# Mutating a minibinder against an F5/8 type C domain protein

The target is a eukaryotic F5/8 type C domain-containing protein.

Target sequence: MQNLAISDTGAIIHEFSSQYHHESRCSNLLLRDPSLVWFTSVTEQLPQYVIFKLKSEAEIYKVGIYLHGENNQNPKRIEILVSENGKDFISIIESELEHRAGDFLFKLDKPINGSFVKFLITENFGGSGIYISKCFVFGKLIEKI

Starting binder sequence: MPKLTPAQKKLFKKHPLAKYAIYAVEELQEKMSKDEAVKKTGKDNNYSEEETKVLKELYEAYQ

Backbone model:
């Protein structure tokens, strides 16, 4: 079971709400380097989001994010949603996050199939904007015969 | 990127995201002064007053 939200497994950024600077661009989420981050605009309001298009439809088992810092721009409330068509999204996770660095992983009670995964951040810890260091979509790509 | 002072190296060691803070200062200046942008960025990153002063010096070195 591998992370499907990176370029090496064929994912792309389908859509994102904002980004601040090329060095903190949303496509950094697709790269293996864990020191790279996506920063949203610091002048635009929450919510902020990113949508991954997976290489193909996948059976998804676990989702989450990684944050390598601890500041007031940390996400506090996250919703993770899945879609087959990139338009009609079903919420699979809604959670408050501890104010800390590290991994925040959510094992799904039942695996779900999807081709698009949306990470929606609705609250932070009082700062301007948010950042995310990695997104995780752990699953298996469904091969079409 | 210019050579980092000892204080700037300490900031980056303590705060892994500090390398992105100068970009936030730049964006915020669309809506506020440099001094206000530095102060707000320091608050967003939960920097001390000393660390915020280091951020200002770092940003000015990149202008």
């Amino acid at each position: 079971m591998q992370n499907l939200a990176i370029s090496d497994t064929g994912a792309i950024i389908h859509e994102f709400s904002s980004q601040y600077h090329h060095e903190s661009r949303c496509s950094n989420l697709l790269l293996r380097d864990p020191s790279l981050v996506w920063f949203t605009s610091v002048t635009e309001q929450l919510p902020q989001y990113v949508i991954f298009k997976l290489k193909s439809e996948a059976e998804i088992y676990k989702v989450g994010i990684y944050l390598h810092g601890e500041n007031n721009q940390n996400p506090k409330r996250i919703e993770i949603l899945v879609s087959e068509n990139g338009k009609d999204f079903i919420s699979i996770i809604e959670s408050e996050l501890e104010h800390r660095a590290g991994d925040f992983l959510f094992k799904l009670d039942k695996p779900i199939n999807g081709s698009f995964v949306k990470f929606l951040i609705t609250e932070n810890f009082g700062g301007s904007g948010i950042y995310i260091s990695k997104c995780f979509v752990f699953g298996k790509l469904i091969e079409k015969i | 990127m210019p050579k980092l002072t000892p204080a700037q190296k300490k900031l980056f060691k303590k705060h892994p995201l500090a390398k992105y803070a100068i970009y936030a200062v730049e964006e915020l200046q669309e809506k506020m002064s440099k001094d206000e942008a530095v102060k707000k960025t320091g608050k967003d990153n939960n920097y001390s007053e000393e660390e915020t002063k280091v951020l200002k010096e770092l940003y000015e070195a990149y202008q």

All structures and effects described here come from computation, not from experiment.

## Step 1

Problem: What does Glu27Asp do to the starting binder?

Solution: It is predicted to destabilize the complex. Glu27, in the binder's second helix, rests against target Tyr20 and hydrogen-bonds with target Ser41, Thr43 and the Val42–Thr43 backbone. The variant cannot be placed reliably. Aspartate keeps the charge but is one carbon shorter, so reach probably matters.

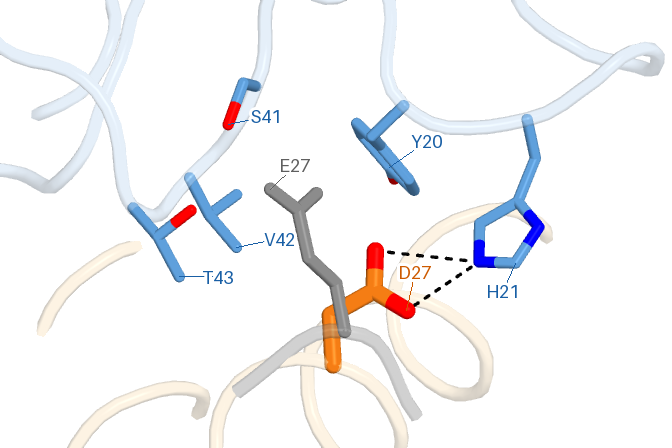
Glu27Asp near target Tyr20, His21 and Ser41–Thr43, with the old side chain gray, the new one orange and target residues blue. Throughout, dashed lines are the polar contacts of just the one model drawn; the discussion ignores those that don't recur across predictions.

## Step 2

Problem: What if Glu27Asp is paired with Lys40Phe?

Solution: The pair is predicted to be harmful. Asp27 touches only target Tyr20, losing glutamate's hydrogen bonds. In the binder's third helix, Phe40 leans on target Ser128 but cannot hydrogen-bond to it as lysine does. Binder Tyr23 and Ala24 also lose contact with target Tyr20 and Val42, respectively.

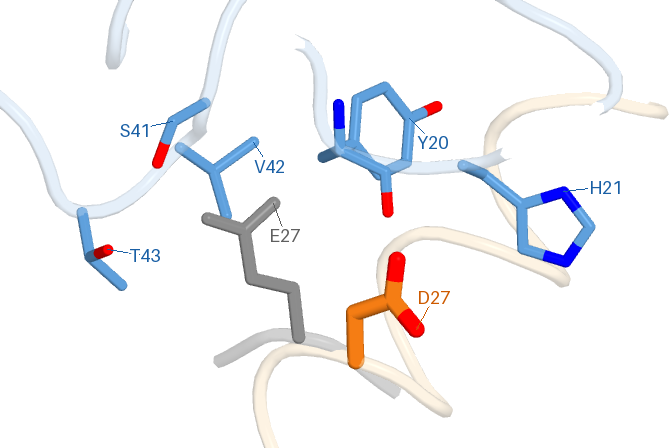
Glu27Asp beside target Tyr20, His21 and Ser41–Thr43.

## Step 3

Problem: How does Asp44Lys fare?

Solution: It is predicted to destabilize the complex greatly. Asp44, in the binder's third helix, nestles against target Gln73, Gly127 and Ser128. It hydrogen-bonds to both the side chain and backbone of Ser128, and its own backbone bonds to that of target Asn72. With lysine the binding mode is uncertain, plausibly because a long, positive side chain cannot replace a compact hydrogen-bond acceptor.

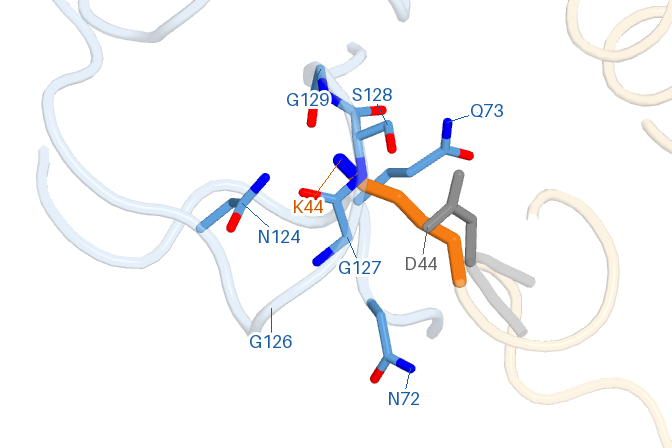
Asp44Lys, laid onto the earlier pose, near target Asn72, Gln73 and Gly126–Gly129.

## Step 4

Problem: What is the effect of Tyr23Gly?

Solution: The mutation is predicted to be harmful. In the binder's second helix, Tyr23 lies against target Tyr20, His21 and Glu23, and its backbone hydrogen-bonds to that Tyr20. The glycine variant has no dependable placement. Losing the ring's broad surface is a likely cause, and glycine may also loosen the helix.

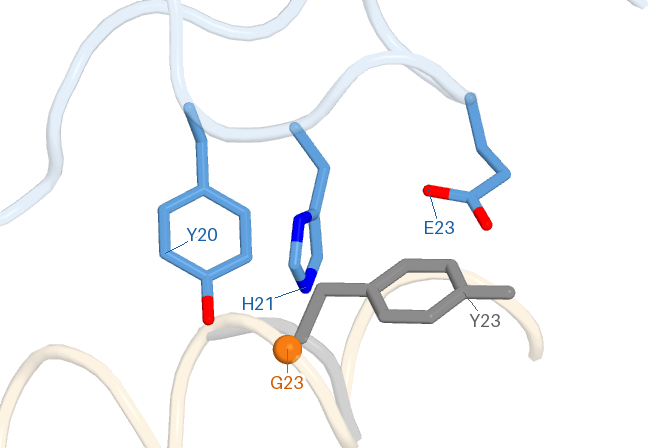
Tyr23Gly beside target Tyr20, His21 and Glu23.

## Step 5

Problem: What happens with Tyr23Glu and Asp44Asn together?

Solution: They are predicted to destabilize the complex severely, and its geometry becomes uncertain. Glutamate replaces the binder's ring with a negative charge that could repel target Glu23. Asparagine matches aspartate's size but may accept hydrogen bonds from target Ser128 less well. Their shares of the loss cannot be separated.

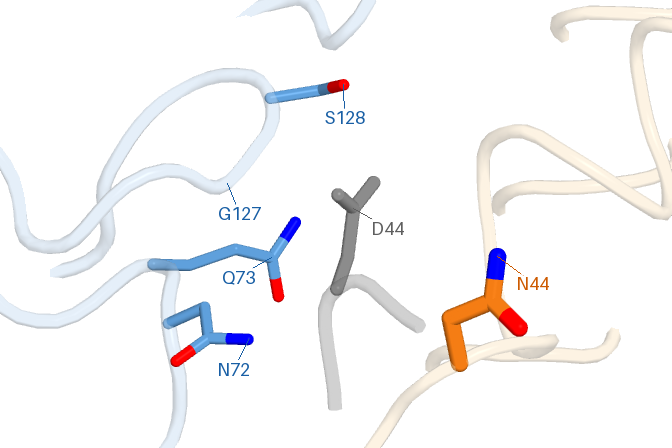
Asp44Asn, laid onto the earlier pose, near target Asn72, Gln73, Gly127 and Ser128.

## Step 6

Problem: How about Tyr23Gln with Asp44Tyr?

Solution: This combination is predicted to be very harmful, and no trustworthy arrangement emerges. Glutamine lacks the aromatic face that meets target Tyr20 and His21, while tyrosine may be too bulky for aspartate's place beside target Gly127 and Ser128. Either could be responsible.

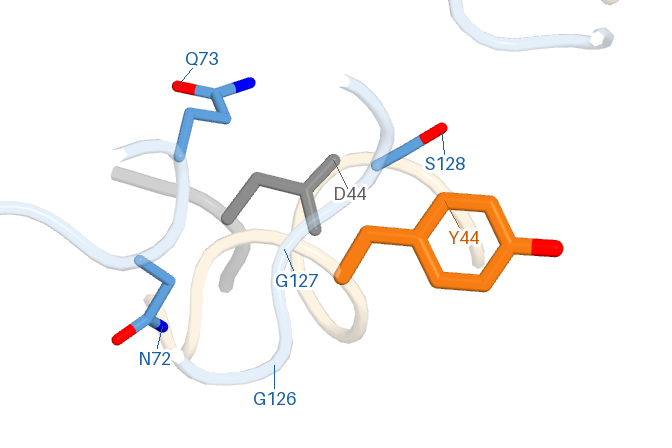
Asp44Tyr near target Asn72, Gln73 and Gly126–Ser128.

## Step 7

Problem: What does Tyr23Thr do on its own?

Solution: It is predicted to destabilize the complex greatly, leaving the binder's position unresolved. Threonine keeps a hydroxyl but probably cannot cover target Tyr20, His21 and Glu23 as the ring does. The contacts do not explain why it fares worse than glycine.

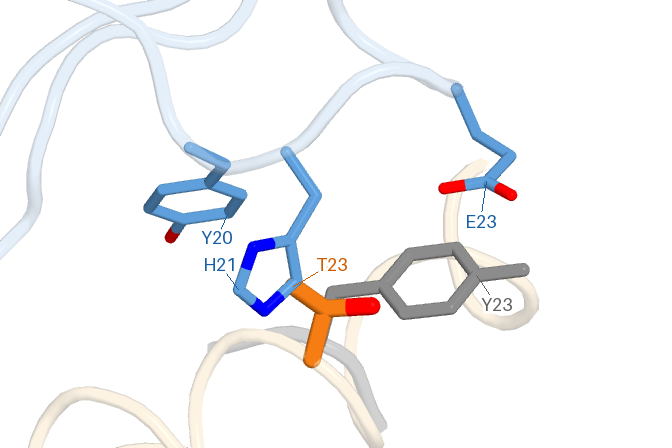
Tyr23Thr beside target Tyr20, His21 and Glu23.

## Step 8

Problem: What follows from Ala24His plus Asp44Ile?

Solution: Together they are predicted to be very harmful, with no reliable model of the complex. Ala24, in the binder's second helix, touches target Val42, where histidine might be crowded. Isoleucine's side chain cannot form aspartate's hydrogen bonds to target Ser128. Neither effect is isolated.

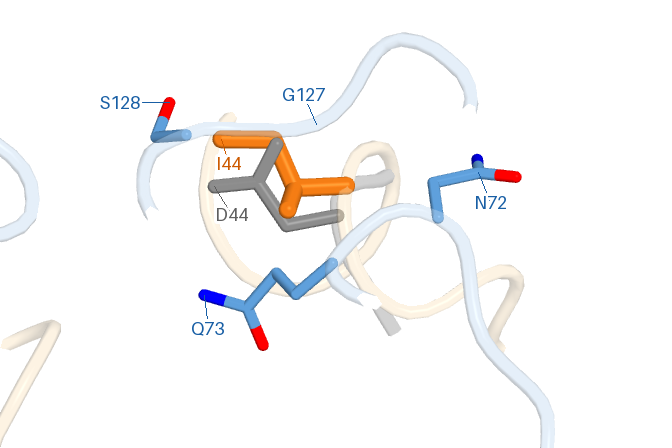
Asp44Ile, laid onto the earlier pose, near target Asn72, Gln73, Gly127 and Ser128.

## Step 9

Problem: How do Lys43Arg and Asp44Arg affect the design?

Solution: They are predicted to destabilize the complex sharply, and the docking is unclear. Binder Lys43 bonds to target Asn72 through its backbone, which arginine could also do. Suspicion therefore falls on Asp44Arg, which resembles the lysine mutation in step 3.

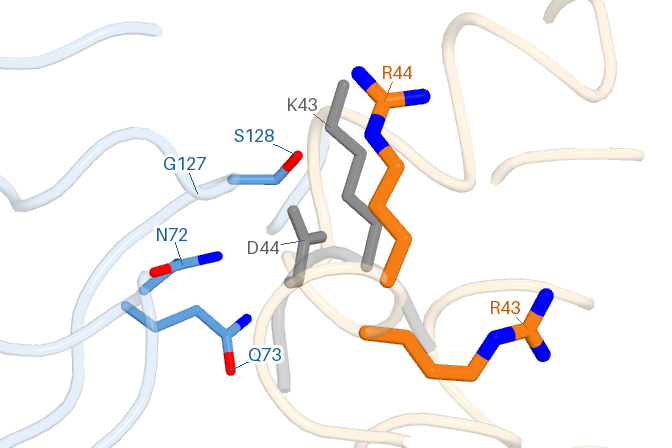
Asp44Arg and Lys43Arg, laid onto the earlier pose, near target Asn72, Gln73, Gly127 and Ser128.

## Step 10

Problem: What is the result of Lys40Asn with Asn45Ile?

Solution: The pair is predicted to be harmful. In the binder's third helix, the shorter Asn40 loses lysine's hydrogen bond to target Ser128 and finds no lasting partner. Ile45 still touches target Asn71 but gives up the hydrogen bond to it. Either lost bond could account for the decline.

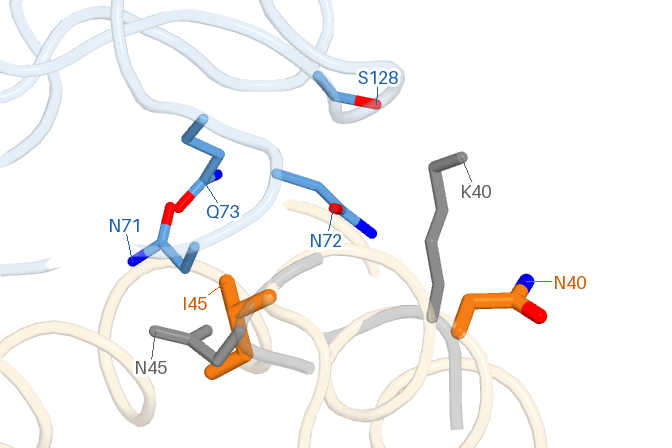
Asn45Ile and Lys40Asn near target Asn71–Gln73 and Ser128.

## Step 11

Problem: What does Asp44Glu change?

Solution: It is predicted to destabilize the complex, though less than lysine does, and the binder's placement is again doubtful. The retained charge may help, but the extra carbon probably shifts the carboxylate out of position for target Ser128.

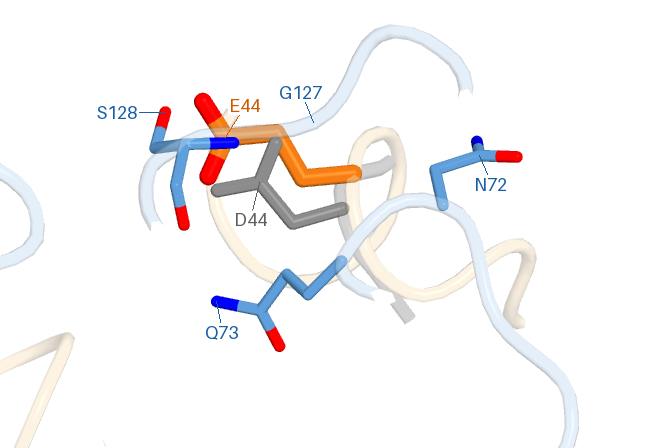
Asp44Glu, laid onto the earlier pose, near target Asn72, Gln73, Gly127 and Ser128.

## Step 12

Problem: What is the effect of Glu30Lys?

Solution: It is predicted to stabilize the complex greatly, and this variant becomes the running best. The contacts do not explain the gain. Neither residue at this second-helix position touches the target consistently, and binder Ala24 and Glu27 lose contact with target Val42 and Ser41, respectively. Reversing the charge might ease repulsion from nearby binder Glu26 and Glu27, or from acidic target residues, but that is conjecture.

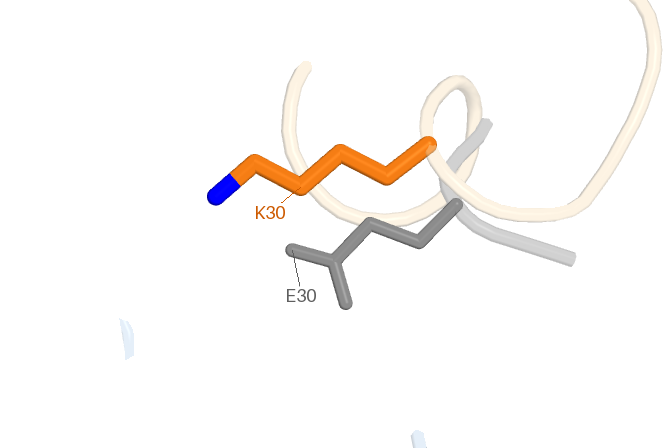
Glu30Lys, with no target residue close enough to draw.

## Step 13

Problem: What does Gln29Glu do to the running best, which now carries Lys30?

Solution: It is predicted to be harmless but no real help, so it is not kept. Position 29 in the binder's second helix has no persistent contact with the target, either as glutamine or as glutamate.

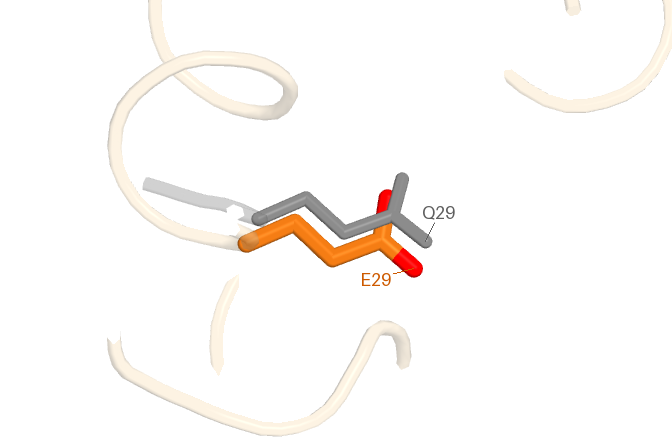
Gln29Glu, with no target residue near enough to show.

## Step 14

Problem: How do Ala24Ser and Lys40Thr fare?

Solution: They are predicted to be harmful. Binder Ala24 now rests against target Tyr20, and serine turns that contact into a hydrogen bond. Thr40, like lysine in this model, only grazes target Ser128. Binder Glu27 even regains bonds to target Ser41 and the Val42 backbone. The contacts thus leave the loss unexplained, although both new residues generally favor helices less than those they replace.

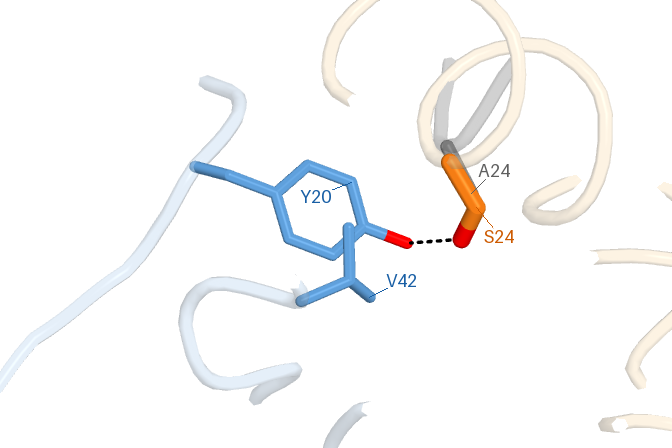
Ala24Ser beside target Tyr20 and Val42.

## Step 15

Problem: What happens with Tyr23Ser and Asn46Val?

Solution: The pair is predicted to destabilize the complex greatly, and the fit becomes uncertain. Binder Tyr23 lies against target His21 and Glu23, whereas Asn46, in a binder loop, merely brushes target Asn72. Given steps 4 and 7, losing the ring is the likelier cause, though valine may contribute.

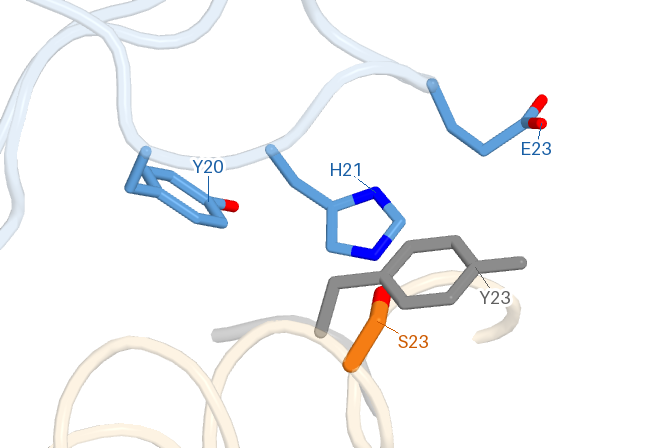
Tyr23Ser, laid onto the earlier pose, near target Tyr20, His21 and Glu23.

## Step 16

Problem: What does Glu27Met do?

Solution: It is predicted to be very harmful. In the running best, Glu27 touches target Tyr20 and Val42, but methionine keeps only Tyr20. The binder's own Tyr20 gains a backbone hydrogen bond to target Tyr20 and loses one to the backbone of target Val37. Methionine has length but no carboxylate, which suggests that reach alone is insufficient.

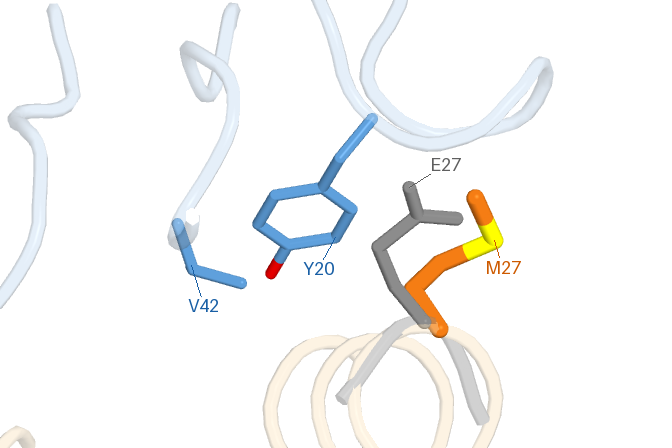
Glu27Met beside target Tyr20 and Val42.

## Step 17

Problem: How about Glu27Arg with Asn46Gln?

Solution: These are predicted to destabilize the complex severely, and no convincing placement is found. Arginine brings bulk and the opposite charge to glutamate's spot by target Tyr20 and Val42. It is the more plausible cause, since binder Asn46 hardly meets target Asn72, but the two are not separated.

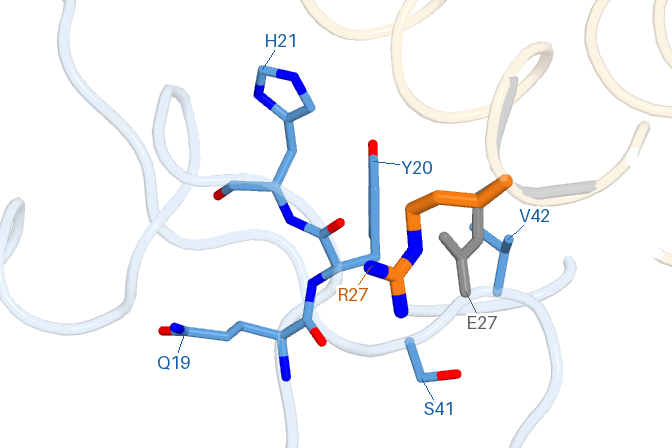
Glu27Arg, laid onto the earlier pose, near target Gln19–His21, Ser41 and Val42.

## Step 18

Problem: What is the result of Phe12Leu with Leu28Trp?

Solution: The pair is predicted to be helpful, and both join Lys30 in the running best. In the binder's second helix, Leu28 touches only target Val42, while the larger tryptophan also reaches target Thr43 and Ser128. Position 12, in the first helix, has no regular target contact before or after.

Elsewhere, binder Glu26 gains a hydrogen bond to target Tyr20, and Glu27 regains one to target Ser41. Binder Leu17 loses its contact with target Val37, binder Tyr20 its bond to that residue's backbone, and binder Ala24 its contact with target Tyr20. Tryptophan's wider coverage may explain the gain, but neither mutation is tested alone.

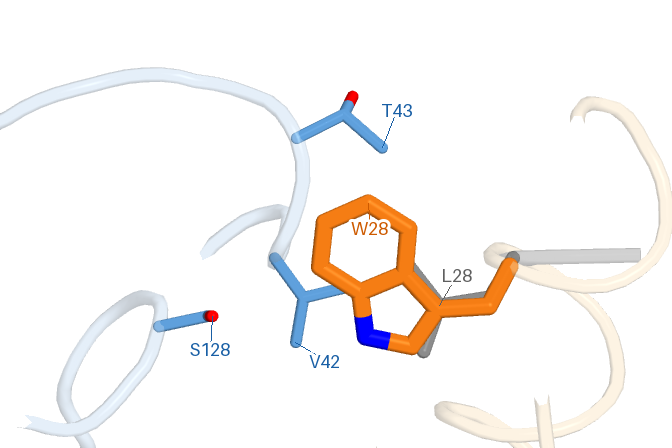
Leu28Trp beside target Val42, Thr43 and Ser128.

## Step 19

Problem: What does Gln29Glu do alongside Leu12, Trp28 and Lys30?

Solution: Here it is predicted to destabilize the complex, and it is dropped. Neither residue holds a contact with the target, so the contacts do not explain the difference from step 13. A mutation's effect can evidently depend on the surrounding sequence.

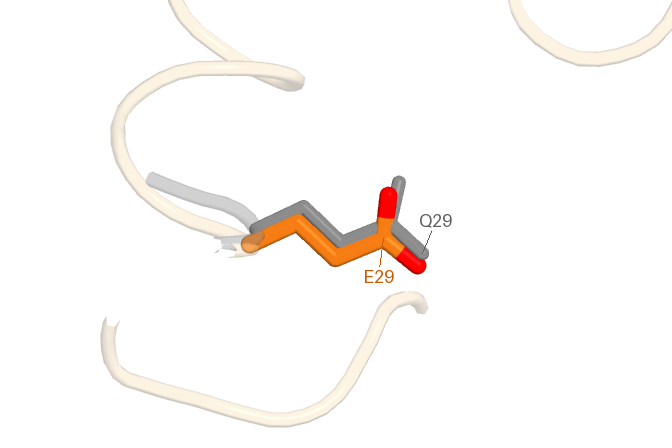
Gln29Glu, with no target residue close enough to draw.

## The overall best design

The best design comes from step 18 and carries Phe12Leu, Leu28Trp and Glu30Lys. It is predicted to form a much more stable complex than the starting binder, with a confidently modelled interface.

Final binder sequence: MPKLTPAQKKLLKKHPLAKYAIYAVEEWQKKMSKDEAVKKTGKDNNYSEEETKVLKELYEAYQ

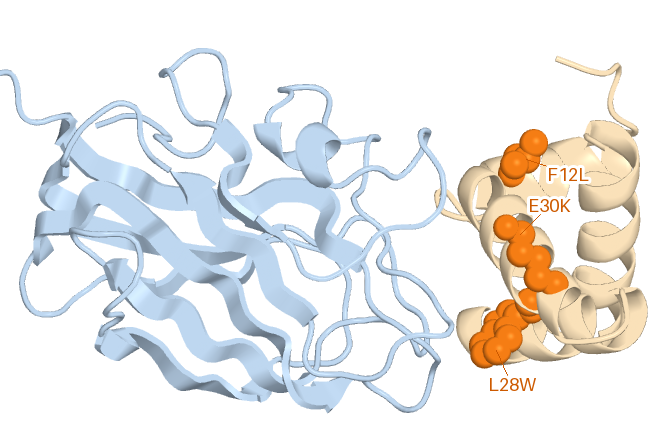
The whole final complex, with the target pale blue, the binder pale orange and side chains that differ from the start as orange spheres.

## What does this target want from a binder?

The predictions favor three main anchors on a surface made mostly of target loops. Binder position 23 suits tyrosine, whose ring lies against target His21 and Glu23. Position 27 suits glutamate, long and polar enough to hydrogen-bond with target Ser41–Thr43. Position 44 suits the shorter aspartate, which bonds to target Ser128.

They also favor lysine at binder position 30, which hydrogen-bonds to target Tyr20 in the final model, as does Glu26. A large aromatic at 28 spans target Val42, Thr43 and Ser128, though its benefit is seen only together with Leu12. Binder Asn45 supplies a hydrogen bond to target Asn71. Binder Leu17 and Tyr20, never mutated, cover a largely hydrophobic patch that includes target Val37, Phe39 and Tyr131.

The predictions argue against small or non-aromatic residues at binder position 23; shorter, nonpolar or positive ones at 27; longer or positive ones at 44; and glutamate at 29 in the final design. At 27 and 44, even swapping one acidic residue for the other is predicted to be harmful, so side-chain length appears to matter as well as charge.